# Reshaping a nanobody against a DUF5615 protein

The nanobody covers a helix, a loop and the edge of a strand on its target, a DUF5615 domain-containing protein from Cytophagales. On this surface, an exposed phenylalanine and a proline lie among charged side chains.

Target sequence: MKILLDENLHNKLKFRFPDHEVTTVRDMGWSGKRNGELMKLMIDYEFELLVTLDKGFDHQHNFNKYPIPVLVLKVKRSDYEYLLPLVSKIKAVLDSELSQGVTVILPD

Starting nanobody: QVQLVESGGGLVQPGGRLRLSCAASGFTFSLFDMQWYRQSPGTERELVAAIDSSGTPLDYGDSVKGRFTISRDNAKTTVYLEMNSLKPEDTATYYCSATRGPTRYWGRGTQVTVSS

In silico complex, binder last:
């Protein structure tokens, strides 16, 4: 899959998914883009998934307008050590058929 | 044309050491982050180590931390993996990778076998 990591995720996380084409908002030079702008850029660049921390992905998505799934990671802190335990759960979701809309991943 | 060519793999006893090299050509090496990955048959490819374009190590896999060291020489366009205290579970094909933004290149791999 071609996957975009939101700017609030630790940039090192991109190295944990070698079987996917993963890059970051920061590496694309898209930092500070509002969610509507970001979704349009993702469609134009053929991204297939957005991974983000932000459950408050703040515009009210009409999922029929934006066919890009969103994966929301719920963690207490965004430090890399708090993201690492979710890598296996993220991989499991990536191995499944992703539907349109928001999928939430929780720590154990 | 882009090439990443791994070398230095082989058969080694447990507790031994190896040094892997990855010679790069066909792109501006000094602008790319470099990584080592490994894969055993029937398993997923996993991160071993990553280093940024300036030569600062970024990450190590949990199972190799403290035993393996990534380094690079931008003048020689080469990335290295120094592997110490090798264990049978380190047996895998080791792949060099180069990334910049959405761009990724892969090497062909070199085999490391740690015989018990």
């Amino acid at each position: 899959m071609k996957i975009l990591l939101d700017e609030n995720l630790h940039n090192k996380l991109k190295f944990r998914f070698p079987d996917h084409e993963v890059t970051t908002v920061r590496d694309m030079g898209w930092s500070g883009k509002r969610n509507g702008e970001l979704m349009k850029l993702m469609i134009d660049y053929e991204f297939e998934l957005l991974v983000t921390l932000d459950k408050g992905f703040d515009h009210q998505h009409n999922f029929n307008k934006y066919p890009i799934p969103v994966l929301v990671l719920k963690v207490k802190r965004s430090d890399y050590e708090y993201l690492l335990p979710l890598v296996s759960k993220i991989k499991a979701v990536l191995d499944s058929e992703l539907s349109q809309g928001v999928t939430v991943i929780l720590p154990d | 044309q882009v090439q990443l060519v791994e070398s230095g793999g082989g058969l080694v006893q447990p507790g031994g050491r190896l040094r892997l090299s990855c010679a790069a050509s066909g792109f501006t090496f000094s602008l790319f982050d470099m990584q080592w990955y490994r894969q055993s048959p029937g398993t997923e490819r996993e991160l071993v180590a990553a280093i940024d374009s300036s030569g600062t190590p970024l990450d190590y896999g949990d199972s190799v931390k403290g035993r393996f060291t990534i380094s690079r020489d931008n003048a020689k366009t080469t990335v290295y993996l120094e592997m110490n205290s090798l264990k049978p579970e380190d047996t895998a094909t080791y792949y060099c990778s180069a990334t910049r933004g959405p761009t990724r290149y892969w090497g062909r791999g070199t085999q490391v076998t740690v015989s018990s």

Numbering is sequential along each chain, not by an antibody scheme. The binder's CDR1 and CDR2 loops surround target Phe15, its framework covers target Pro18, and CDR3 reaches target Thr23 and Met28. All structures and binding outcomes here are computed, and none comes from an experiment. Each variant is built on the incumbent, the best design so far, and compared with it.

## Asp33Asn and Leu58Ile

Binder Asp33 (CDR1) and Leu58 (CDR2) both touch target Phe15. What happens when they become asparagine and isoleucine?

Prediction: The variant scores below the starting design. Ile58 adds contact with target Lys12, but Asn33 only grazes Phe15, so looser packing around that ring may be responsible.

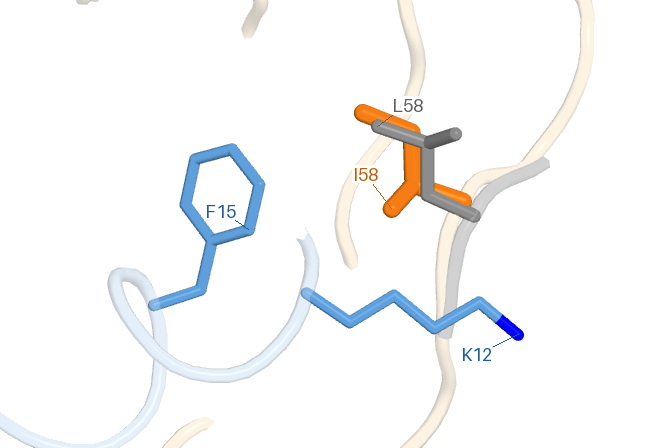
Leu58Ile beside target Lys12 and Phe15, with the old side chain gray, the new one orange and target residues blue. The close-ups each come from a single predicted structure, whose polar contacts are dashed; the text follows the consensus of the predictions, so the two can differ.

## Gln35Ile and Arg104Phe

Binder Gln35 (CDR1) rests against target Phe15, while Arg104 (CDR3) hardly reaches target Lys14. How do isoleucine and phenylalanine fare there?

Prediction: The pair is predicted to strengthen binding, and this variant becomes the incumbent. Ile35 stays against Phe15, and Phe104 lies on target Glu21 and Val22. Binder Asp33 gains a salt bridge to Lys14, and binder Gly101 a backbone hydrogen bond to target Thr23. A nonpolar neighbor probably suits Phe15, and removing a positive charge near Lys14 may help, but neither substitution is tested alone.

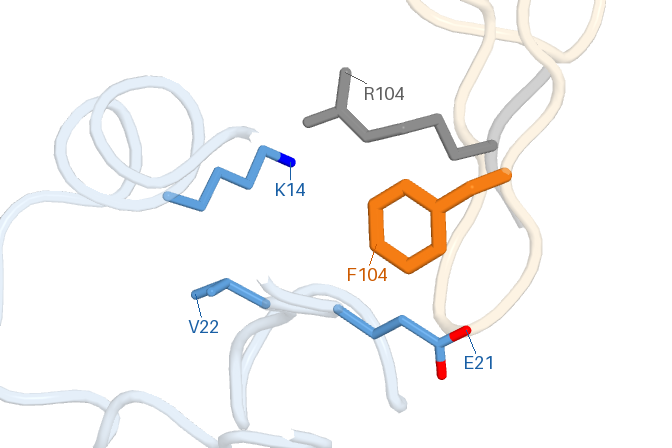
Arg104Phe with target Lys14, Glu21 and Val22.

## Leu58Ile and Gly101Pro

Binder Leu58 contacts target Phe15, and Gly101 in CDR3 has its backbone bond to target Thr23. What do isoleucine and proline change?

Prediction: Predicted binding is reduced. Ile58 keeps leucine's contacts, while Pro101 touches Thr23 without the hydrogen bond, and the salt bridge to target Lys14 disappears. Proline is rigid and lacks a backbone NH, which may suit this loop poorly.

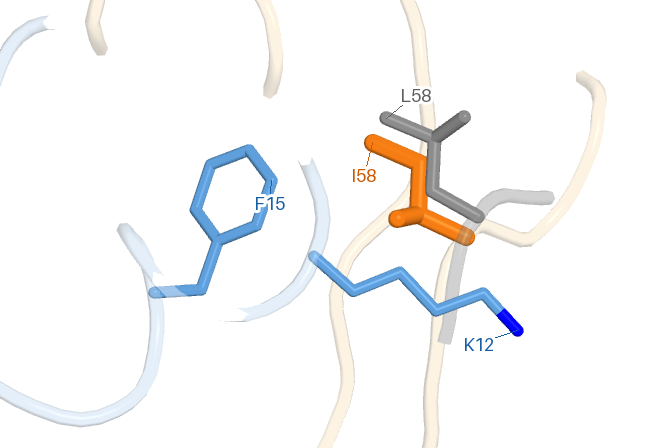
Leu58Ile next to target Lys12 and Phe15.

## Asp33Glu and Leu58His

Binder Asp33 pairs with target Lys14, and Leu58 leans on target Phe15. What follows from a longer acid, glutamate, and a polar ring, histidine?

Prediction: These substitutions are expected to reduce affinity sharply. His58 retains leucine's contacts, but Glu33 loses the salt bridge and only brushes target Asn11 and Phe15. Keeping the charge is apparently not enough when the reach changes.

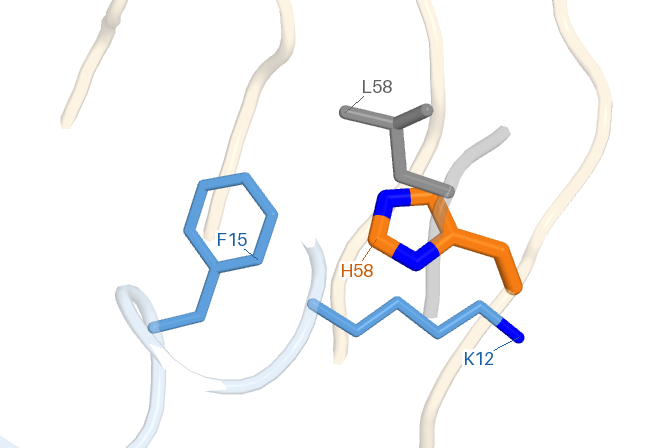
Leu58His beside target Lys12 and Phe15.

## Gly101Tyr and Phe104Val

In CDR3, Gly101 bonds to target Thr23, and Phe104 covers target Glu21 and Val22. What if the first grows to tyrosine and the second shrinks to valine?

Prediction: This variant scores below the incumbent. Tyr101 meets target Glu21, Thr23 and Met28 but gives up the backbone bond. Val104 has no lasting contact, probably because it is too short to reach the strand.

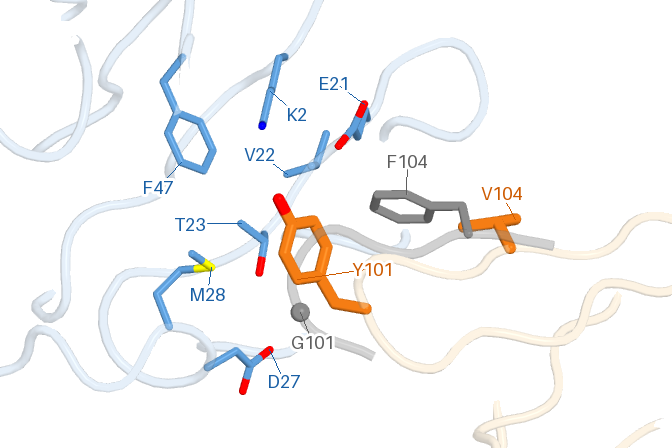
Gly101Tyr and Phe104Val with target residues including Glu21, Val22, Thr23 and Met28.

## Asp33Leu and Pro102Tyr

Binder Asp33 bridges to target Lys14, while Pro102 in CDR3 touches target Met28. How do leucine and tyrosine compare?

Prediction: The combination is predicted to be very damaging. Tyr102 extends to target Lys2 and Tyr45 as well as Met28, while Leu33 keeps only the contact with target Phe15. Leaving Lys14 without its polar partner may outweigh the added packing.

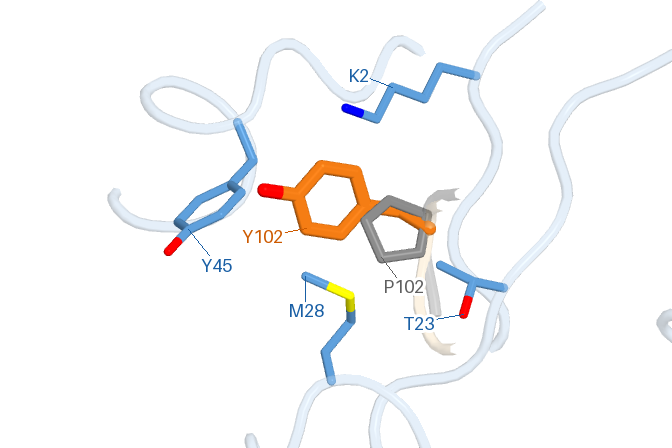
Pro102Tyr among target Lys2, Thr23, Met28 and Tyr45.

## Leu58Tyr and Phe104Ile

Binder Leu58 makes a backbone hydrogen bond to target Lys12, and Phe104 lies over target Glu21 and Val22. What do tyrosine and isoleucine do here?

Prediction: Predicted binding is greatly reduced. The nanobody shifts, with Tyr58 touching target Lys12 and Tyr80 without the backbone bond, and Ile104 leaving the strand. Binder Asp33 switches its salt bridge from target Lys14 to Lys12. The replaced residues may help hold the binder in register.

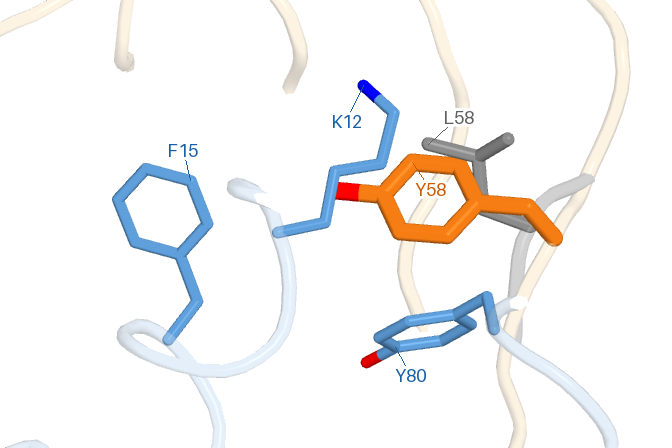
Leu58Tyr near target Lys12, Phe15 and Tyr80, with the old binder laid onto the new pose.

## Asp33Leu and Asp59Glu

Binder Asp33 pairs with target Lys14, while Asp59 (CDR2) pairs with target Arg16 and hydrogen-bonds to Tyr80. What comes of leucine and glutamate?

Prediction: The variant scores far below the incumbent. Glu59 preserves those polar links, but Leu33 cannot form a salt bridge, and CDR3 loses its hold on target Glu21, Val22 and Thr23. Suspicion again falls on Leu33, although it is not isolated.

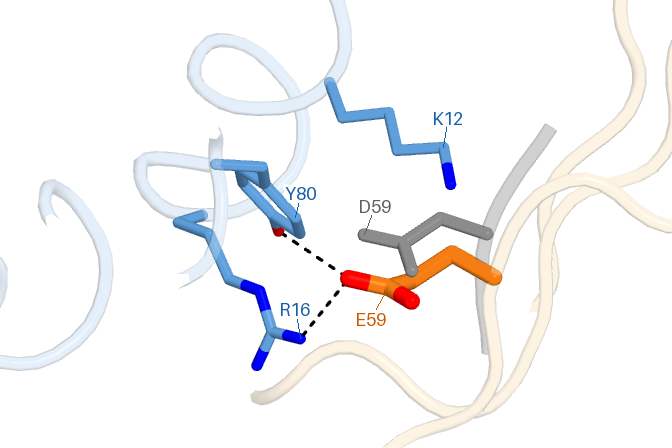
Asp59Glu with target Lys12, Arg16 and Tyr80.

## Asp33Gly and Ile35Leu

Both CDR1 residues touch target Phe15, and Asp33 also engages target Lys14. What is the effect of glycine at 33 and leucine at 35?

Prediction: The pair is predicted to weaken binding substantially. Leu35 still meets Phe15, but Gly33 makes no stable contact, and CDR3 loses contacts along the target strand. Removing the side chain at 33 likely costs both packing and charge pairing.

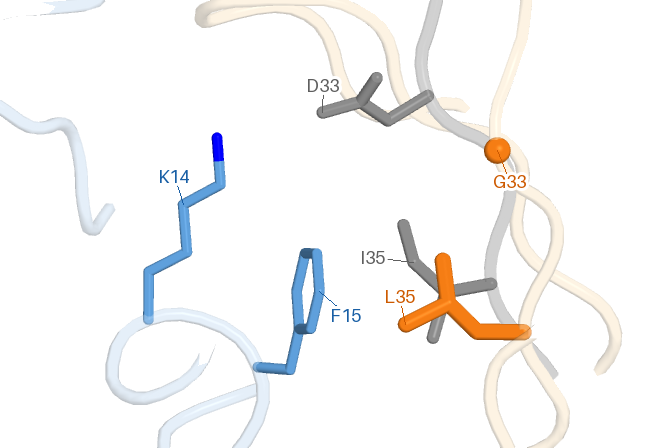
Asp33Gly and Ile35Leu beside target Lys14 and Phe15.

## Asp59Tyr and Pro102Met

Binder Asp59 engages target Lys12, Arg16 and Tyr80, and Pro102 sits against target Met28. How does the interface respond to tyrosine and methionine?

Prediction: A large reduction in affinity is expected. The modelled placement is too uncertain for contacts to be read. Losing the acid opposite Arg16 is a plausible cause, on chemical grounds alone.

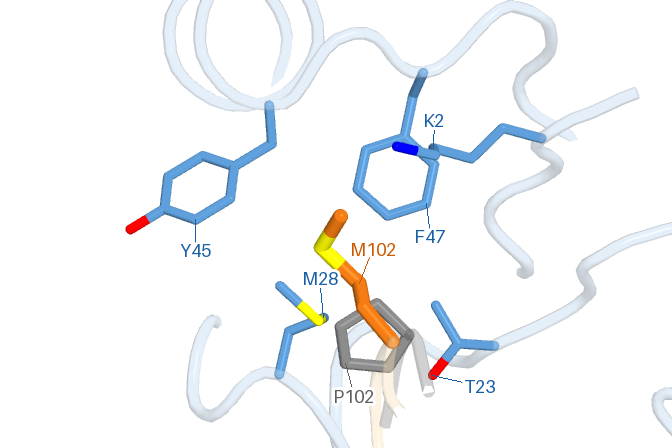
Pro102Met with target Lys2, Thr23, Met28, Tyr45 and Phe47.

## Asp33Ser and Phe104Asn

Binder Asp33 contacts target Lys14 and Phe15, and Phe104 contacts target Glu21 and Val22. What happens with the small, polar serine and asparagine?

Prediction: This design scores well below the incumbent. Neither new residue holds a steady contact, and the backbone bond to target Thr23 is lost. Both side chains seem too small to do their predecessors' work.

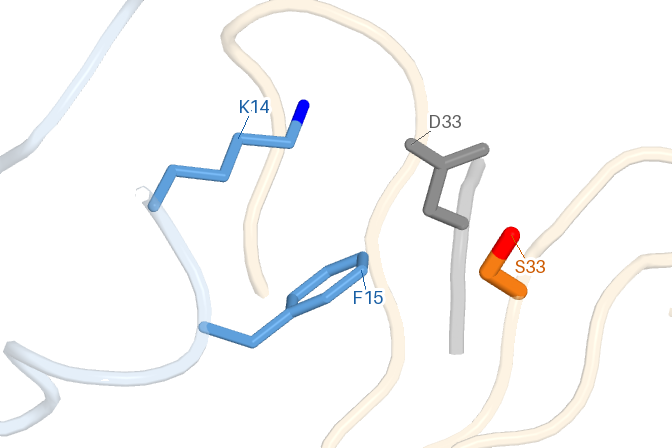
Asp33Ser near target Lys14 and Phe15.

## Asp33Tyr and Pro102Leu

Binder Asp33 has its salt bridge to target Lys14, and Pro102 touches target Met28. What follows when they become tyrosine and leucine?

Prediction: The substitutions are expected to enhance affinity, and both carry forward in a new incumbent. Tyr33 hydrogen-bonds to target Asn11, Lys14 and Asp27 while lying against Phe15. Leu102 nestles among target Lys2, Thr23, Met28, Tyr45 and Phe47. Tyrosine appears to replace the salt bridge with a wider polar network, and leucine to fill a largely nonpolar patch. Their contributions cannot be separated.

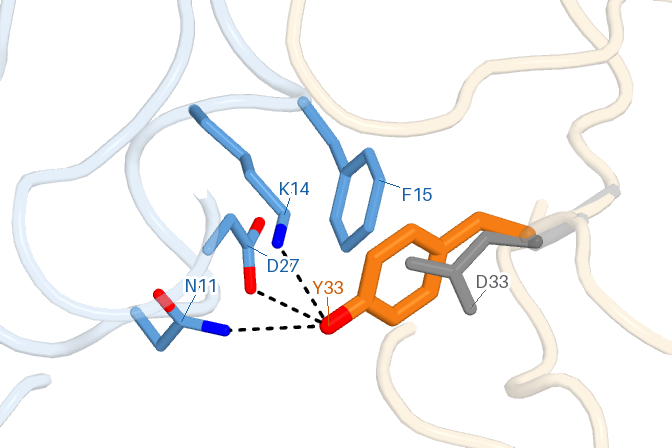
Asp33Tyr with target Asn11, Lys14, Phe15 and Asp27.

## Leu58Tyr and Leu102Phe

Binder Leu58 touches target Lys12 and Phe15, and Leu102 occupies the patch around target Met28. How do the aromatic tyrosine and phenylalanine fare?

Prediction: Together they are predicted to be severely damaging. Tyr58 gains a hydrogen bond to target Asn11, while binder Tyr33 loses its own to Asn11, Lys14 and Asp27. Phe102 no longer touches target Met28 or Tyr45. The tyrosines may compete, and the rigid ring at 102 may fit less closely.

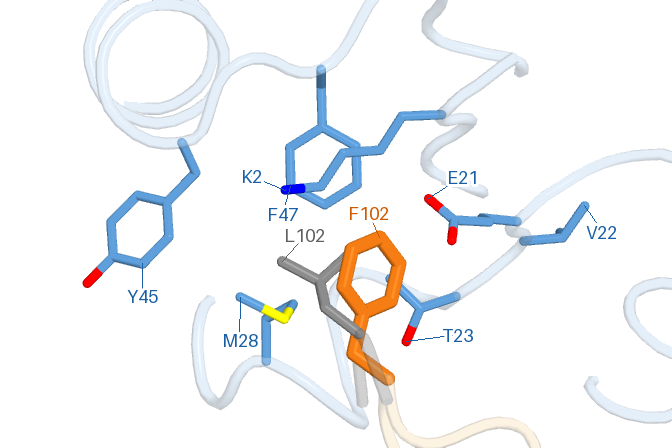
Leu102Phe with target residues including Lys2, Thr23, Met28 and Phe47.

## Leu58Ile and Leu102Phe

What if binder Leu58, against target Lys12 and Phe15, becomes isoleucine instead, while Leu102, by target Met28, again becomes phenylalanine?

Prediction: Predicted binding is reduced relative to the incumbent. Ile58 preserves the contacts, but Phe102 misses target Thr23 and Tyr45, and binder Tyr33 loses its bond to target Lys14. The smaller penalty suggests that isoleucine disturbs position 58 less than tyrosine does.

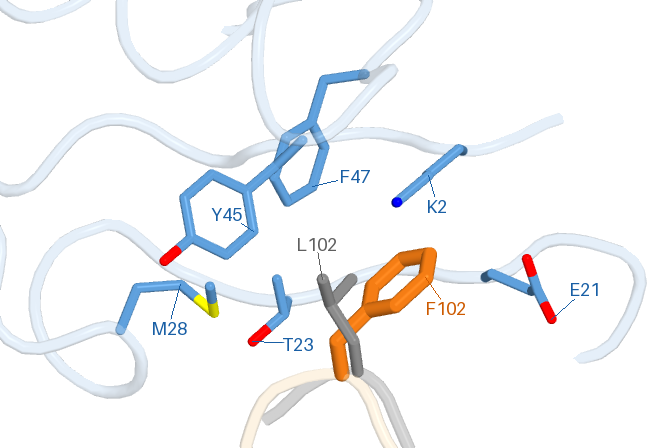
Leu102Phe amid target residues including Lys2, Met28, Tyr45 and Phe47.

## Leu102Pro and Phe104Lys

In CDR3, Leu102 fills the target's Met28 patch, and Phe104 covers target Glu21 and Val22. What do a restored proline and a lysine bring?

Prediction: The variant scores far below the incumbent. Both new residues merely skim the target, and Lys104 forms no salt bridge with Glu21. Binder Tyr33 also loses hydrogen bonds. This strand seems to reward packing more than an opposite charge.

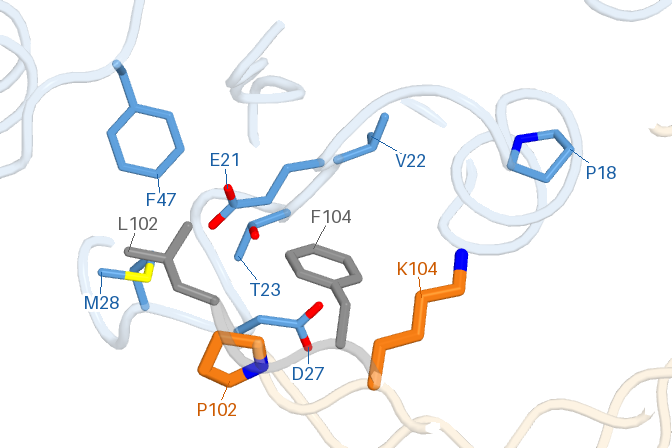
Leu102Pro and Phe104Lys with target residues including Pro18, Glu21, Val22 and Met28.

## Tyr33Trp and Leu58Pro

Binder Tyr33 hydrogen-bonds to target Asn11, Lys14 and Asp27, and Leu58 has a backbone bond to target Lys12. How do tryptophan and proline compare?

Prediction: They are predicted to weaken binding greatly. Trp33 retains only the contact with target Phe15. Pro58 scarcely reaches Lys12, whose backbone bond passes to binder Pro57. The missing hydroxyl and a constrained CDR2 backbone could both contribute.

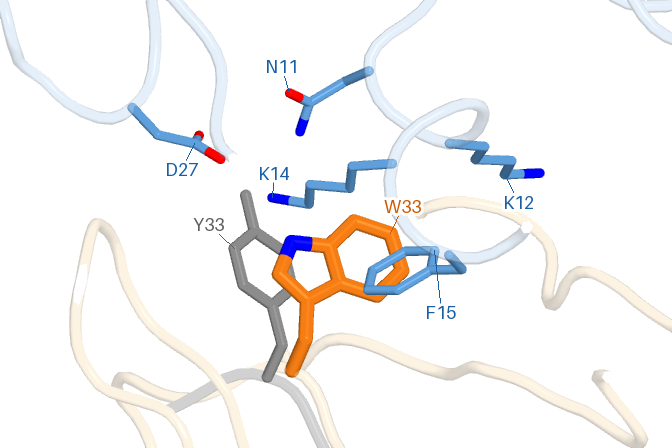
Tyr33Trp beside target Asn11, Lys12, Lys14, Phe15 and Asp27.

## Tyr33His and Leu58Trp

Binder Tyr33, with its polar network, and Leu58 both flank target Phe15. What results from histidine and tryptophan?

Prediction: Affinity is expected to fall. The binder shifts, His33 touches only Phe15, and Trp58 reaches target Tyr80 but lacks the backbone bond to Lys12. Histidine is probably too short to reproduce tyrosine's bonds, and tryptophan's bulk may force the move.

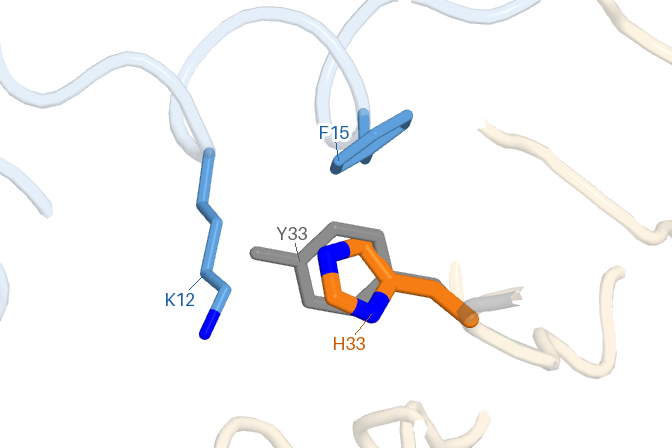
Tyr33His near target Lys12 and Phe15, with the old binder laid onto the new pose.

## Ala50Gly and Phe104Asn

Binder Ala50 (CDR2) touches target Phe15, and Phe104 rests on target Glu21 and Val22. What does trimming them to glycine and asparagine do?

Prediction: Predicted binding is much reduced. Neither replacement maintains contact, and binder Tyr33 loses its bonds to target Lys14 and Asp27. Removing nonpolar surface at both sites likely loosens the wider interface.

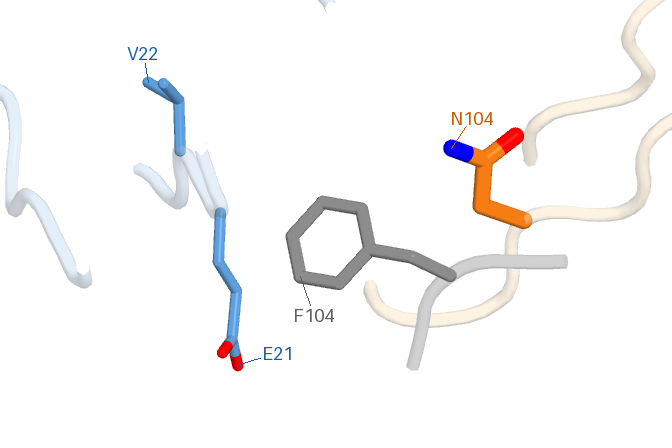
Phe104Asn beside target Glu21 and Val22.

## What this target wants from a binder

The best design combines Asp33Tyr, Gln35Ile, Pro102Leu and Arg104Phe. It scores far above the starting nanobody, and its interface is predicted with confidence.

Final sequence: QVQLVESGGGLVQPGGRLRLSCAASGFTFSLFYMIWYRQSPGTERELVAAIDSSGTPLDYGDSVKGRFTISRDNAKTTVYLEMNSLKPEDTATYYCSATRGLTFYWGRGTQVTVSS

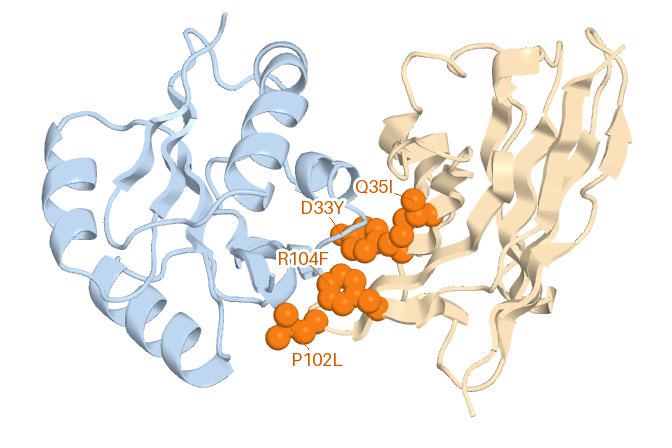
The final complex, with the target pale blue, the binder pale orange and the side chains that differ from the start as orange spheres.

Because substitutions come in pairs, preferences at single positions are inferences. The predictions favor enclosing target Phe15 with compact nonpolar binder residues: Ile35, Leu47, Ala50 and Leu58. At binder position 33, they favor a side chain that both touches that ring and offers target Lys14 a polar partner, as tyrosine does. In CDR3, they favor Gly101 for the backbone bond to target Thr23, Leu102 for the Met28 patch, and Phe104 over the strand. The best design also keeps binder Asp59 opposite target Arg16, and the untested framework contacts around target Pro18.

The predictions argue against tiny or purely nonpolar residues at binder position 33, rings at 58, and small or polar replacements at 104. Added contact tends to be disfavored when it comes at the expense of backbone hydrogen bonds or leaves target Lys14 unpartnered.